# Nanobody contacts on an ArnR1-like winged helix domain

This site asks a binder to cover nonpolar surface while also satisfying exposed backbone and charges of both signs. It lies on an ArnR1-like winged helix-turn-helix domain-containing protein from Pyrobaculum, where aromatic and aliphatic side chains sit beside a glycine loop, acidic residues and arginines.

Target sequence: MIDVKDLASRITVADVAVLAVLFAYGGELAEGDLLYHVSKLGYDAELRYLWELKLVEFDAGYWRLTRRGVELLEAVDDVMKLFDRAKIRERIKAKK

Starting nanobody (VHH): EVQLVESGGGLVQAGGSLRLSCVASGIDASNYLIAWYRQPPGNERDWVATIFRTLTSLADSVKGRFTVSRDNAKNTLYLQMNSLEPEDTATYYCWDVNAKIWGQGTLVTVSS

Modelled complex:
Amino acid sequence: MIDVKDLASRITVADVAVLAVLFAYGGELAEGDLLYHVSKLGYDAELRYLWELKLVEFDAGYWRLTRRGVELLEAVDDVMKLFDRAKIRERIKAKK
Amino acid sequence: EVQLVESGGGLVQAGGSLRLSCVASGIDASNYLIAWYRQPPGNERDWVATIFRTLTSLADSVKGRFTVSRDNAKNTLYLQMNSLEPEDTATYYCWDVNAKIWGQGTLVTVSS
């Protein structure tokens, strides 16, 4: 099982964006397409680092989200839902 | 051996609904990264949706009309297709991303 706290201290928002793009396009993309979509989000990520962490794999010209990588993405999504609740409460307070 | 079998395709009028199934065998699909693709006649396969546990993503062209879900007891993934348009006509496939295995496909034809 992946330790989200350990990984969170070692990866960036740009790294998460790579995983999210892969998920959003069917779990795999050719390198050129992957980098294009990530750059359109405003990020520049190091694919080799994600590969070393076993969050992605490379095969036959395609980068592919691993089971470990999608589990990290799921954990990040769960955390982001908590942020959305907190931001909603702050917005309600600010309007008063 | 891992196999994915799609079903539920057929002929439907525009505005109608269909639910496609992807039954997995040889694996427990509840923890697998699965994508739905479709191939319109004479065209390349287009990504439709991705699902992993409760995490889902849908192509912009189907957002609001299609949803994905699963039934772990039946080892089955679903693609619920509502408000169908003729442009949704395609053979629909499920794809196990990590095993790199396609199903055989199920044809959906949407008539005007």

Residues are numbered sequentially along each chain, not by an antibody scheme. All structures and effects here are model predictions, untested by experiment. Each candidate carries substitutions in the nanobody and is compared with the parent, the best design up to that point.

## The surface around target Phe23

The first candidate is L55P/S57V/W95A. In CDR2, Leu55 lies against target Phe23, Leu73 and Asp77, and Ser57 against Phe23, while Trp95 in CDR3 only grazes target Gly26 and Glu28. For this variant, the interface is predicted to bind far worse. No reliable pose emerges. Proline may distort CDR2, and losing tryptophan may unsettle the nanobody itself, but the effects cannot be separated.

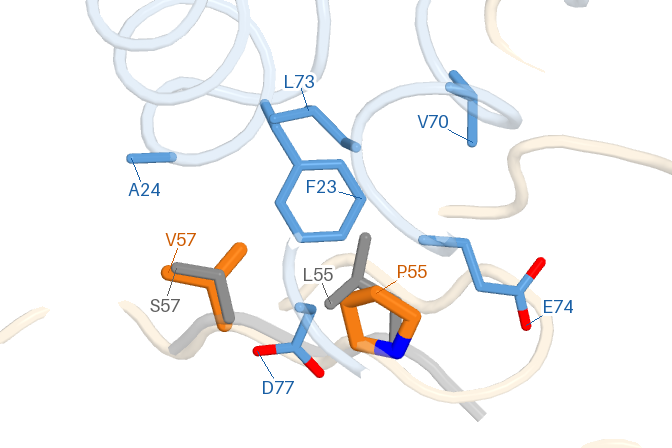
L55P and S57V near target Phe23, Leu73 and Asp77, with old side chains gray, new ones orange and target residues blue. Throughout, dashed lines are the polar contacts of just the one model drawn; the text follows the consensus of the predictions, so the two can differ.

In N31S/T50L, the CDR1 residue being replaced, Asn31, hydrogen-bonds through its backbone to target Arg67. Thr50 in CDR2 touches target Phe23 and hydrogen-bonds to the backbone of Phe23 and Gly26. The variant's predicted affinity rises far above the parent's, and it becomes the new parent. Ser31 keeps the backbone bond. Leu50 packs against Phe23 and Gly26, and binder Ser57 now bonds to the Phe23 backbone. Better nonpolar cover of this patch plausibly helps, though neither substitution is tried alone.

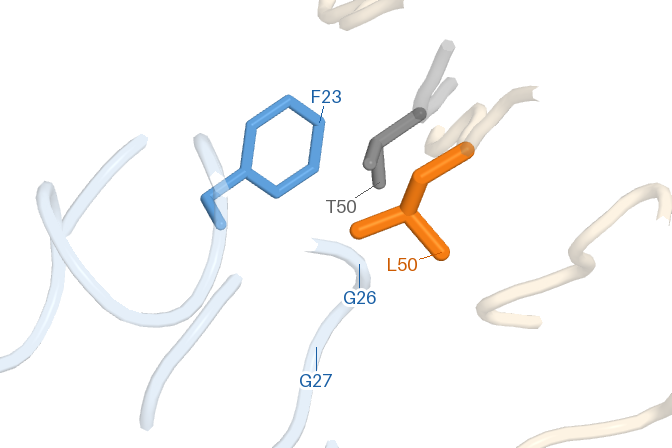
T50L beside target Phe23, Gly26 and Gly27.

L50F/V97P changes that leucine along with CDR3 Val97, which rests on target Arg64. Put simply, the pair is expected to make the binder stick far less tightly. The model cannot place it with confidence. Phenylalanine adds bulk and proline constrains the loop backbone, so either could contribute.

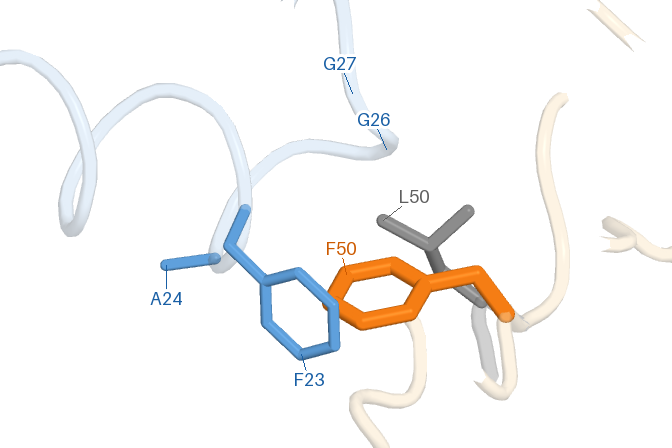
L50F overlaid on the parent's pose, near target Phe23, Ala24, Gly26 and Gly27.

L50I/S57A/N98R again replaces Leu50, over target Phe23 and Gly26. It also removes Ser57, with its bond to the Phe23 backbone, and CDR3 Asn98, which bonds to the backbone of target Leu65 and touches Thr66. The interface is predicted to bind far worse, with no dependable pose. One possible cause is that Arg98 brings positive charge close to target Arg64 and Arg67.

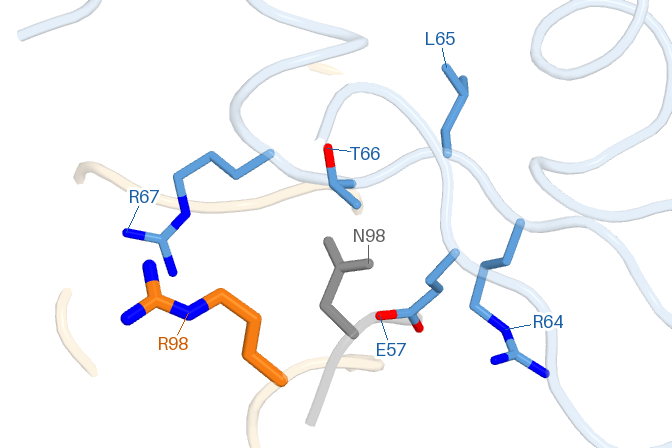
N98R overlaid on the parent's pose, near target Arg64, Leu65, Thr66 and Arg67.

## CDR3 and the target strands

V97H/K100R alters two CDR3 residues. Val97 packs against target Arg64, and Lys100 forms a salt bridge with target Asp59 while lying near Arg64. Computed affinity rises above the parent's, and both substitutions are carried forward. His97 hydrogen-bonds to Arg64 and to the backbone of target Gly27 and Leu65, and Arg100 pairs with both Glu57 and Asp59 of the target. The likely advantage is that imidazole can satisfy polar groups that valine cannot, while guanidinium can span two carboxylates.

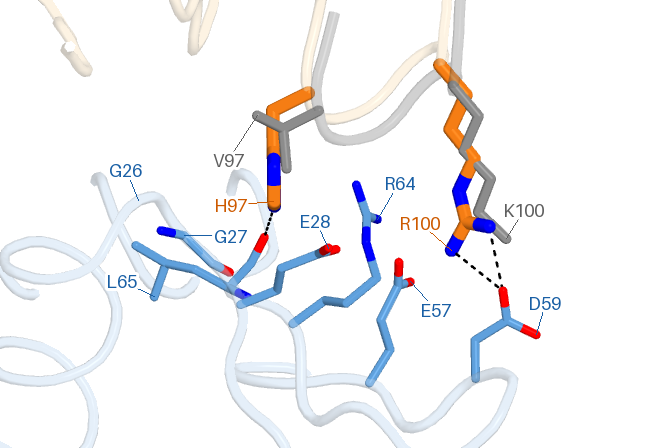
V97H and K100R among target Gly27, Glu57, Asp59, Arg64 and Leu65.

## The helical face and its flanks

F52P/R53G replaces two CDR2 residues on the target's helix. Phe52 covers target Val70, Glu71 and Glu74, and Arg53 forms salt bridges with both glutamates. The model expects this binder to stick far less tightly and finds no convincing pose. Losing an aromatic surface and a complementary charge together is a likely reason, and the loop may also change shape.

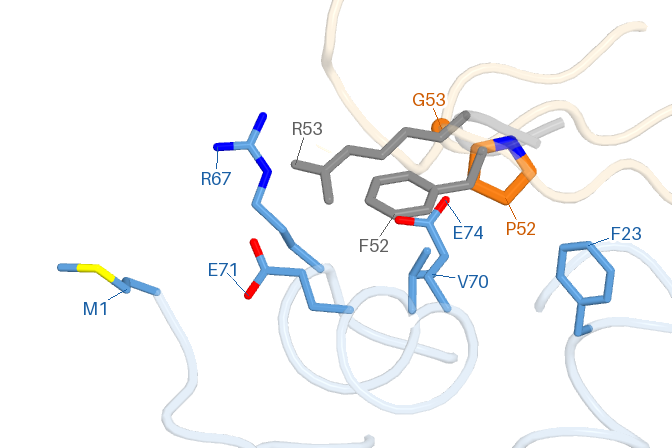
F52P and R53G facing target Val70, Glu71 and Glu74.

S31A/L50F/N98Y touches all three CDRs. Ser31 and Asn98 both contact target Arg67, Asn98 also bonds to the Leu65 backbone, and Leu50 covers target Phe23 and Gly26. The interface is predicted to bind worse. Phe50 extends to target Gly27, so the ring can be accommodated, but Ala31 scarcely reaches Arg67 and Tyr98 rests on it without the Leu65 bond. Binder Arg53 also loses its bridge to target Glu71. These scattered losses suggest a small shift in seating that cannot be assigned to one substitution.

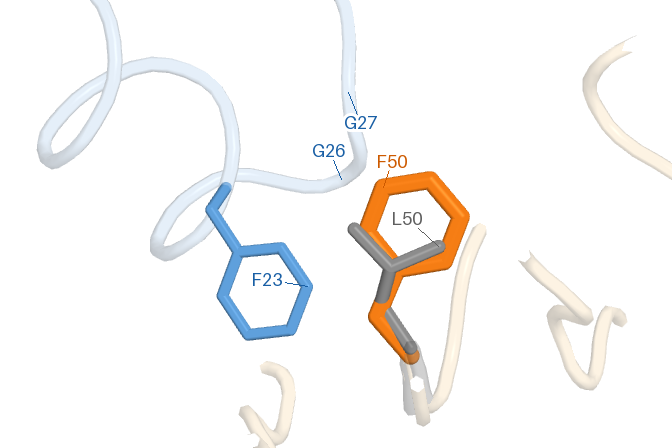
L50F against target Phe23, Gly26 and Gly27.

F52Y/S57D/L58W stays within CDR2. Phe52 lies on target Val70, Glu71 and Glu74, Ser57 bonds to the Phe23 backbone, and Leu58 brushes target Ala24. Predicted affinity sinks far below the parent's, and the pose is uncertain. Aspartate may be a poor partner for a backbone carbonyl, and the two larger side chains may crowd the interface.

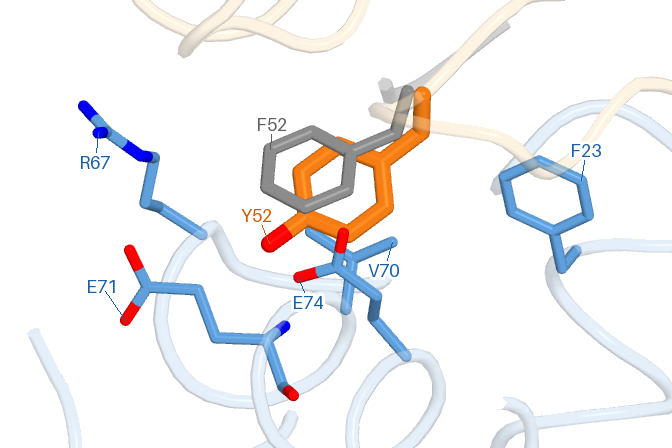
F52Y overlaid on the parent's pose, near target Val70, Glu71 and Glu74.

L55I/N98R exchanges Leu55, which sits among target Phe23, Leu73, Glu74 and Asp77, and Asn98, which contacts target Leu65 and Arg67. Put simply, the binder is predicted to hold far less tightly. As with the earlier Arg98 candidate, no trustworthy pose appears. That fits repulsion from the target's arginines, although isoleucine may also be responsible.

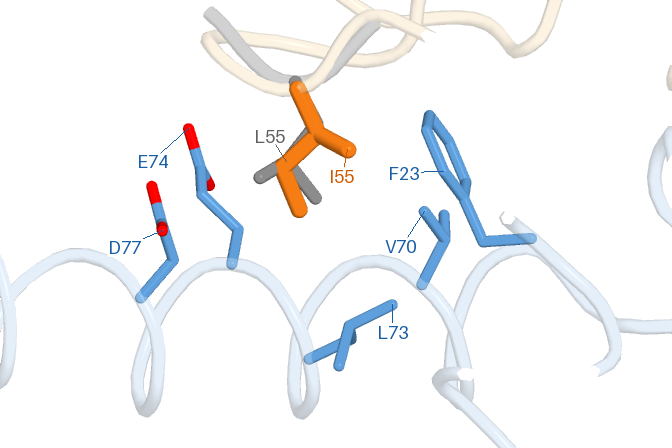
L55I overlaid on the parent's pose, near target Phe23, Leu73, Glu74 and Asp77.

S31V/L55I combines the same change at Leu55 with replacement of Ser31, the backbone partner of target Arg67. The modelled interface binds far worse and has no settled pose. Two such results with Ile55 suggest that branching close to the backbone fits this spot poorly, though a second substitution is present each time.

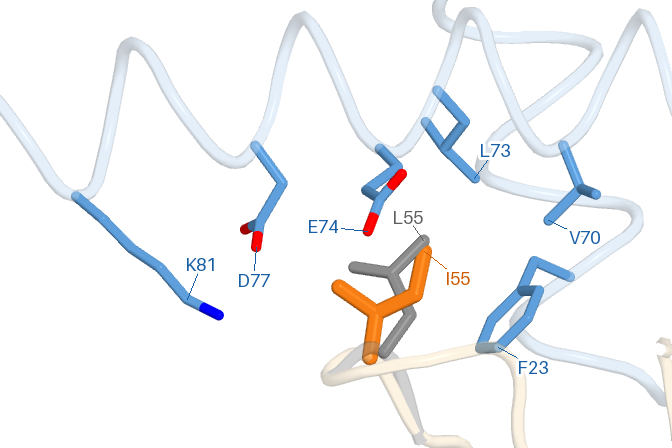
L55I overlaid on the parent's pose, with target Phe23, Leu73, Asp77 and Lys81.

F52W/L55P replaces the two hydrophobic residues that together cover the target helix from Val70 to Asp77. Expected affinity falls far below the parent's, and the binder cannot be confidently positioned. A larger ring and a shorter, rigid side chain may both disturb a close fit.

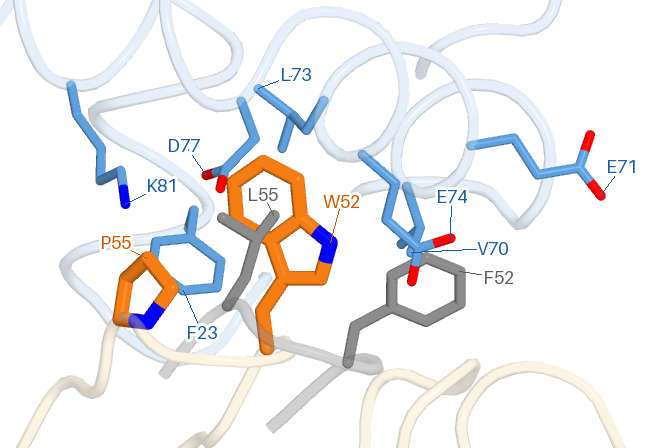
F52W and L55P along target Phe23, Val70, Leu73, Glu74 and Asp77.

S31Q/L55H/R100K alters Ser31 at target Arg67, Leu55 beside target Phe23 and Leu73, and Arg100, which bridges target Glu57 and Asp59. The binder is predicted to stick far less tightly, again without a credible pose. Lys100 was compatible with a pose in earlier parents, so suspicion falls more on Gln31 or on polar His55 in a largely nonpolar spot.

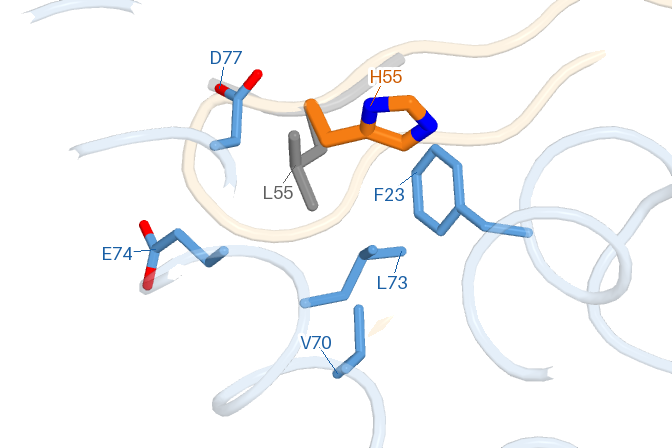
L55H overlaid on the parent's pose, near target Phe23, Leu73, Glu74 and Asp77.

## The Arg67 rim and smaller contacts

In S31N/T56I/N98F, the outgoing Ser31 and Asn98 both touch target Arg67, Asn98 bonds to the Leu65 backbone, and CDR2 Thr56 only skims target Phe23. The interface is predicted to bind better, and this candidate becomes the parent. Asn31, the starting residue, keeps the backbone bond to Arg67, and Ile56 remains peripheral. Phe98 gives up the Leu65 bond and packs against target Thr66 and Arg67. An aromatic ring suits an arginine neighbor and may help here. However, Tyr98 appeared in a candidate predicted to be weaker, and no variant isolates the ring's effect.

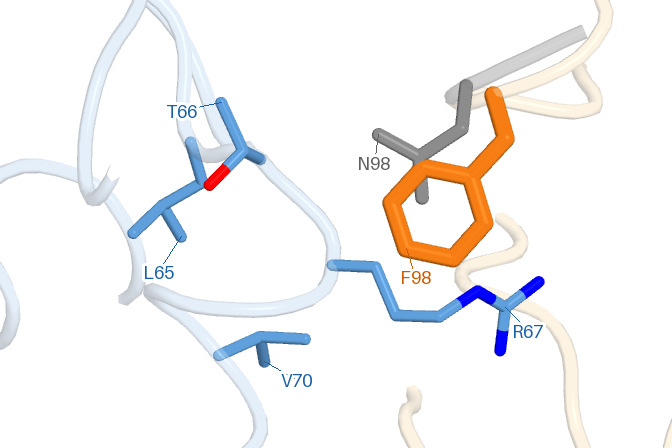
N98F beside target Leu65, Thr66, Arg67 and Val70.

T54S/S57A alters two CDR2 hydrogen-bonding residues: Thr54, paired with target Lys81, and Ser57, paired with the Phe23 backbone. Predicted affinity stays about level with that of the parent, which is retained. Both bonds disappear, but Ala57 still packs against target Phe23 and Ala24. Neither bond seems to contribute much, perhaps because water can replace it.

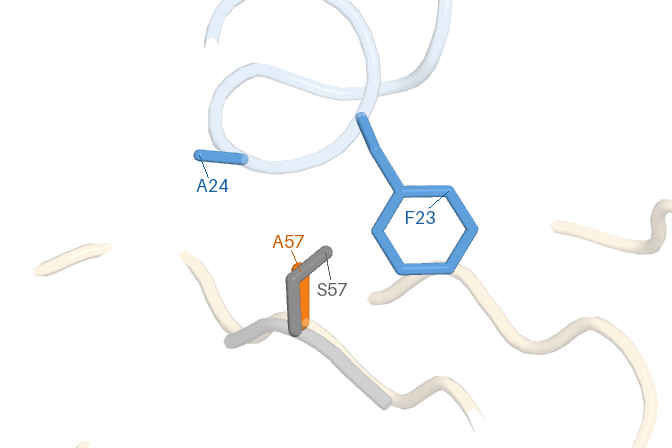
S57A next to target Phe23 and Ala24.

S57A/H97V pairs the same serine substitution with removal of His97, which touches target Gly27 and hydrogen-bonds to Arg64 and the Leu65 backbone. Put simply, the binder is expected to stick far less tightly. Ala57 keeps its packing, but Val97 makes no lasting contact, and binder Arg100 loses its bridge to target Asp59. Since S57A was tolerated in the preceding candidate, the loss points to His97, which probably anchors CDR3 and helps position Arg100.

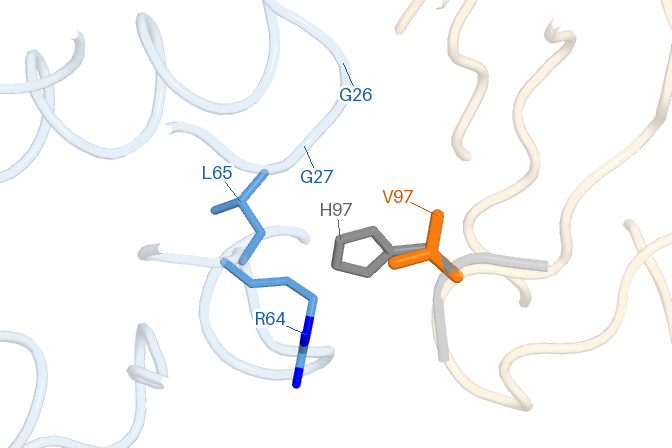
H97V near target Gly26, Gly27, Arg64 and Leu65.

Y32A/S57A trims CDR1 Tyr32, which has only a glancing contact with target Arg67, together with Ser57 at target Phe23. The interface is predicted to bind about the same, so the parent stays. Ala32 has no stable target contact, and Ala57 still meets Phe23 and Ala24. The tyrosine appears to add little to this interface.

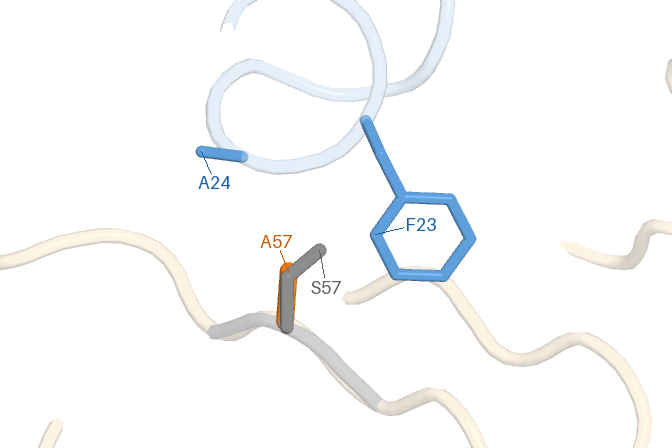
S57A against target Phe23 and Ala24.

## The whole interface

The best design is the S31N/T56I/N98F candidate, which differs from the start by T50L/T56I/V97H/N98F/K100R. Its modelled interface is confident, and it is predicted to bind far better than the starting nanobody.

Final sequence: EVQLVESGGGLVQAGGSLRLSCVASGIDASNYLIAWYRQPPGNERDWVALIFRTLISLADSVKGRFTVSRDNAKNTLYLQMNSLEPEDTATYYCWDHFARIWGQGTLVTVSS

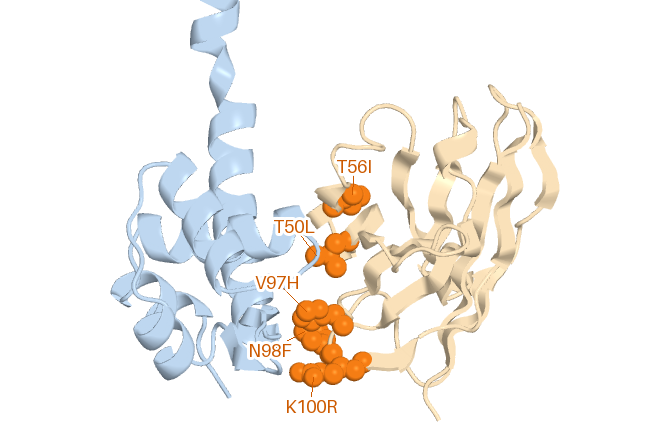
The final complex, with the target pale blue, the binder pale orange and side chains that differ from the start as orange spheres.

The predictions favor nonpolar cover for target Phe23 and its surroundings, supplied by binder Leu33, Leu50 and Leu55, with framework Trp47 over target Ala24, Tyr25 and Gly26. On the helix, they favor an aromatic Phe52 over target Val70 and a positive Arg53 against Glu71 and Glu74. In CDR3, the clearest preference is for hydrogen-bonding His97 at target Arg64 and Leu65. The favored design flanks it with Phe98 on target Arg67 and Arg100 across target Glu57 and Asp59. Binder positions 32 and 54 tolerate smaller side chains, and position 57 accepts serine or alanine.

The predictions argue against valine at 97 in the final setting, arginine at 98, proline in the contact loops, and replacing Phe52 or Leu55, even with similar residues. Most of these cautions come from combined substitutions, so they apply more firmly to the combinations than to any single residue.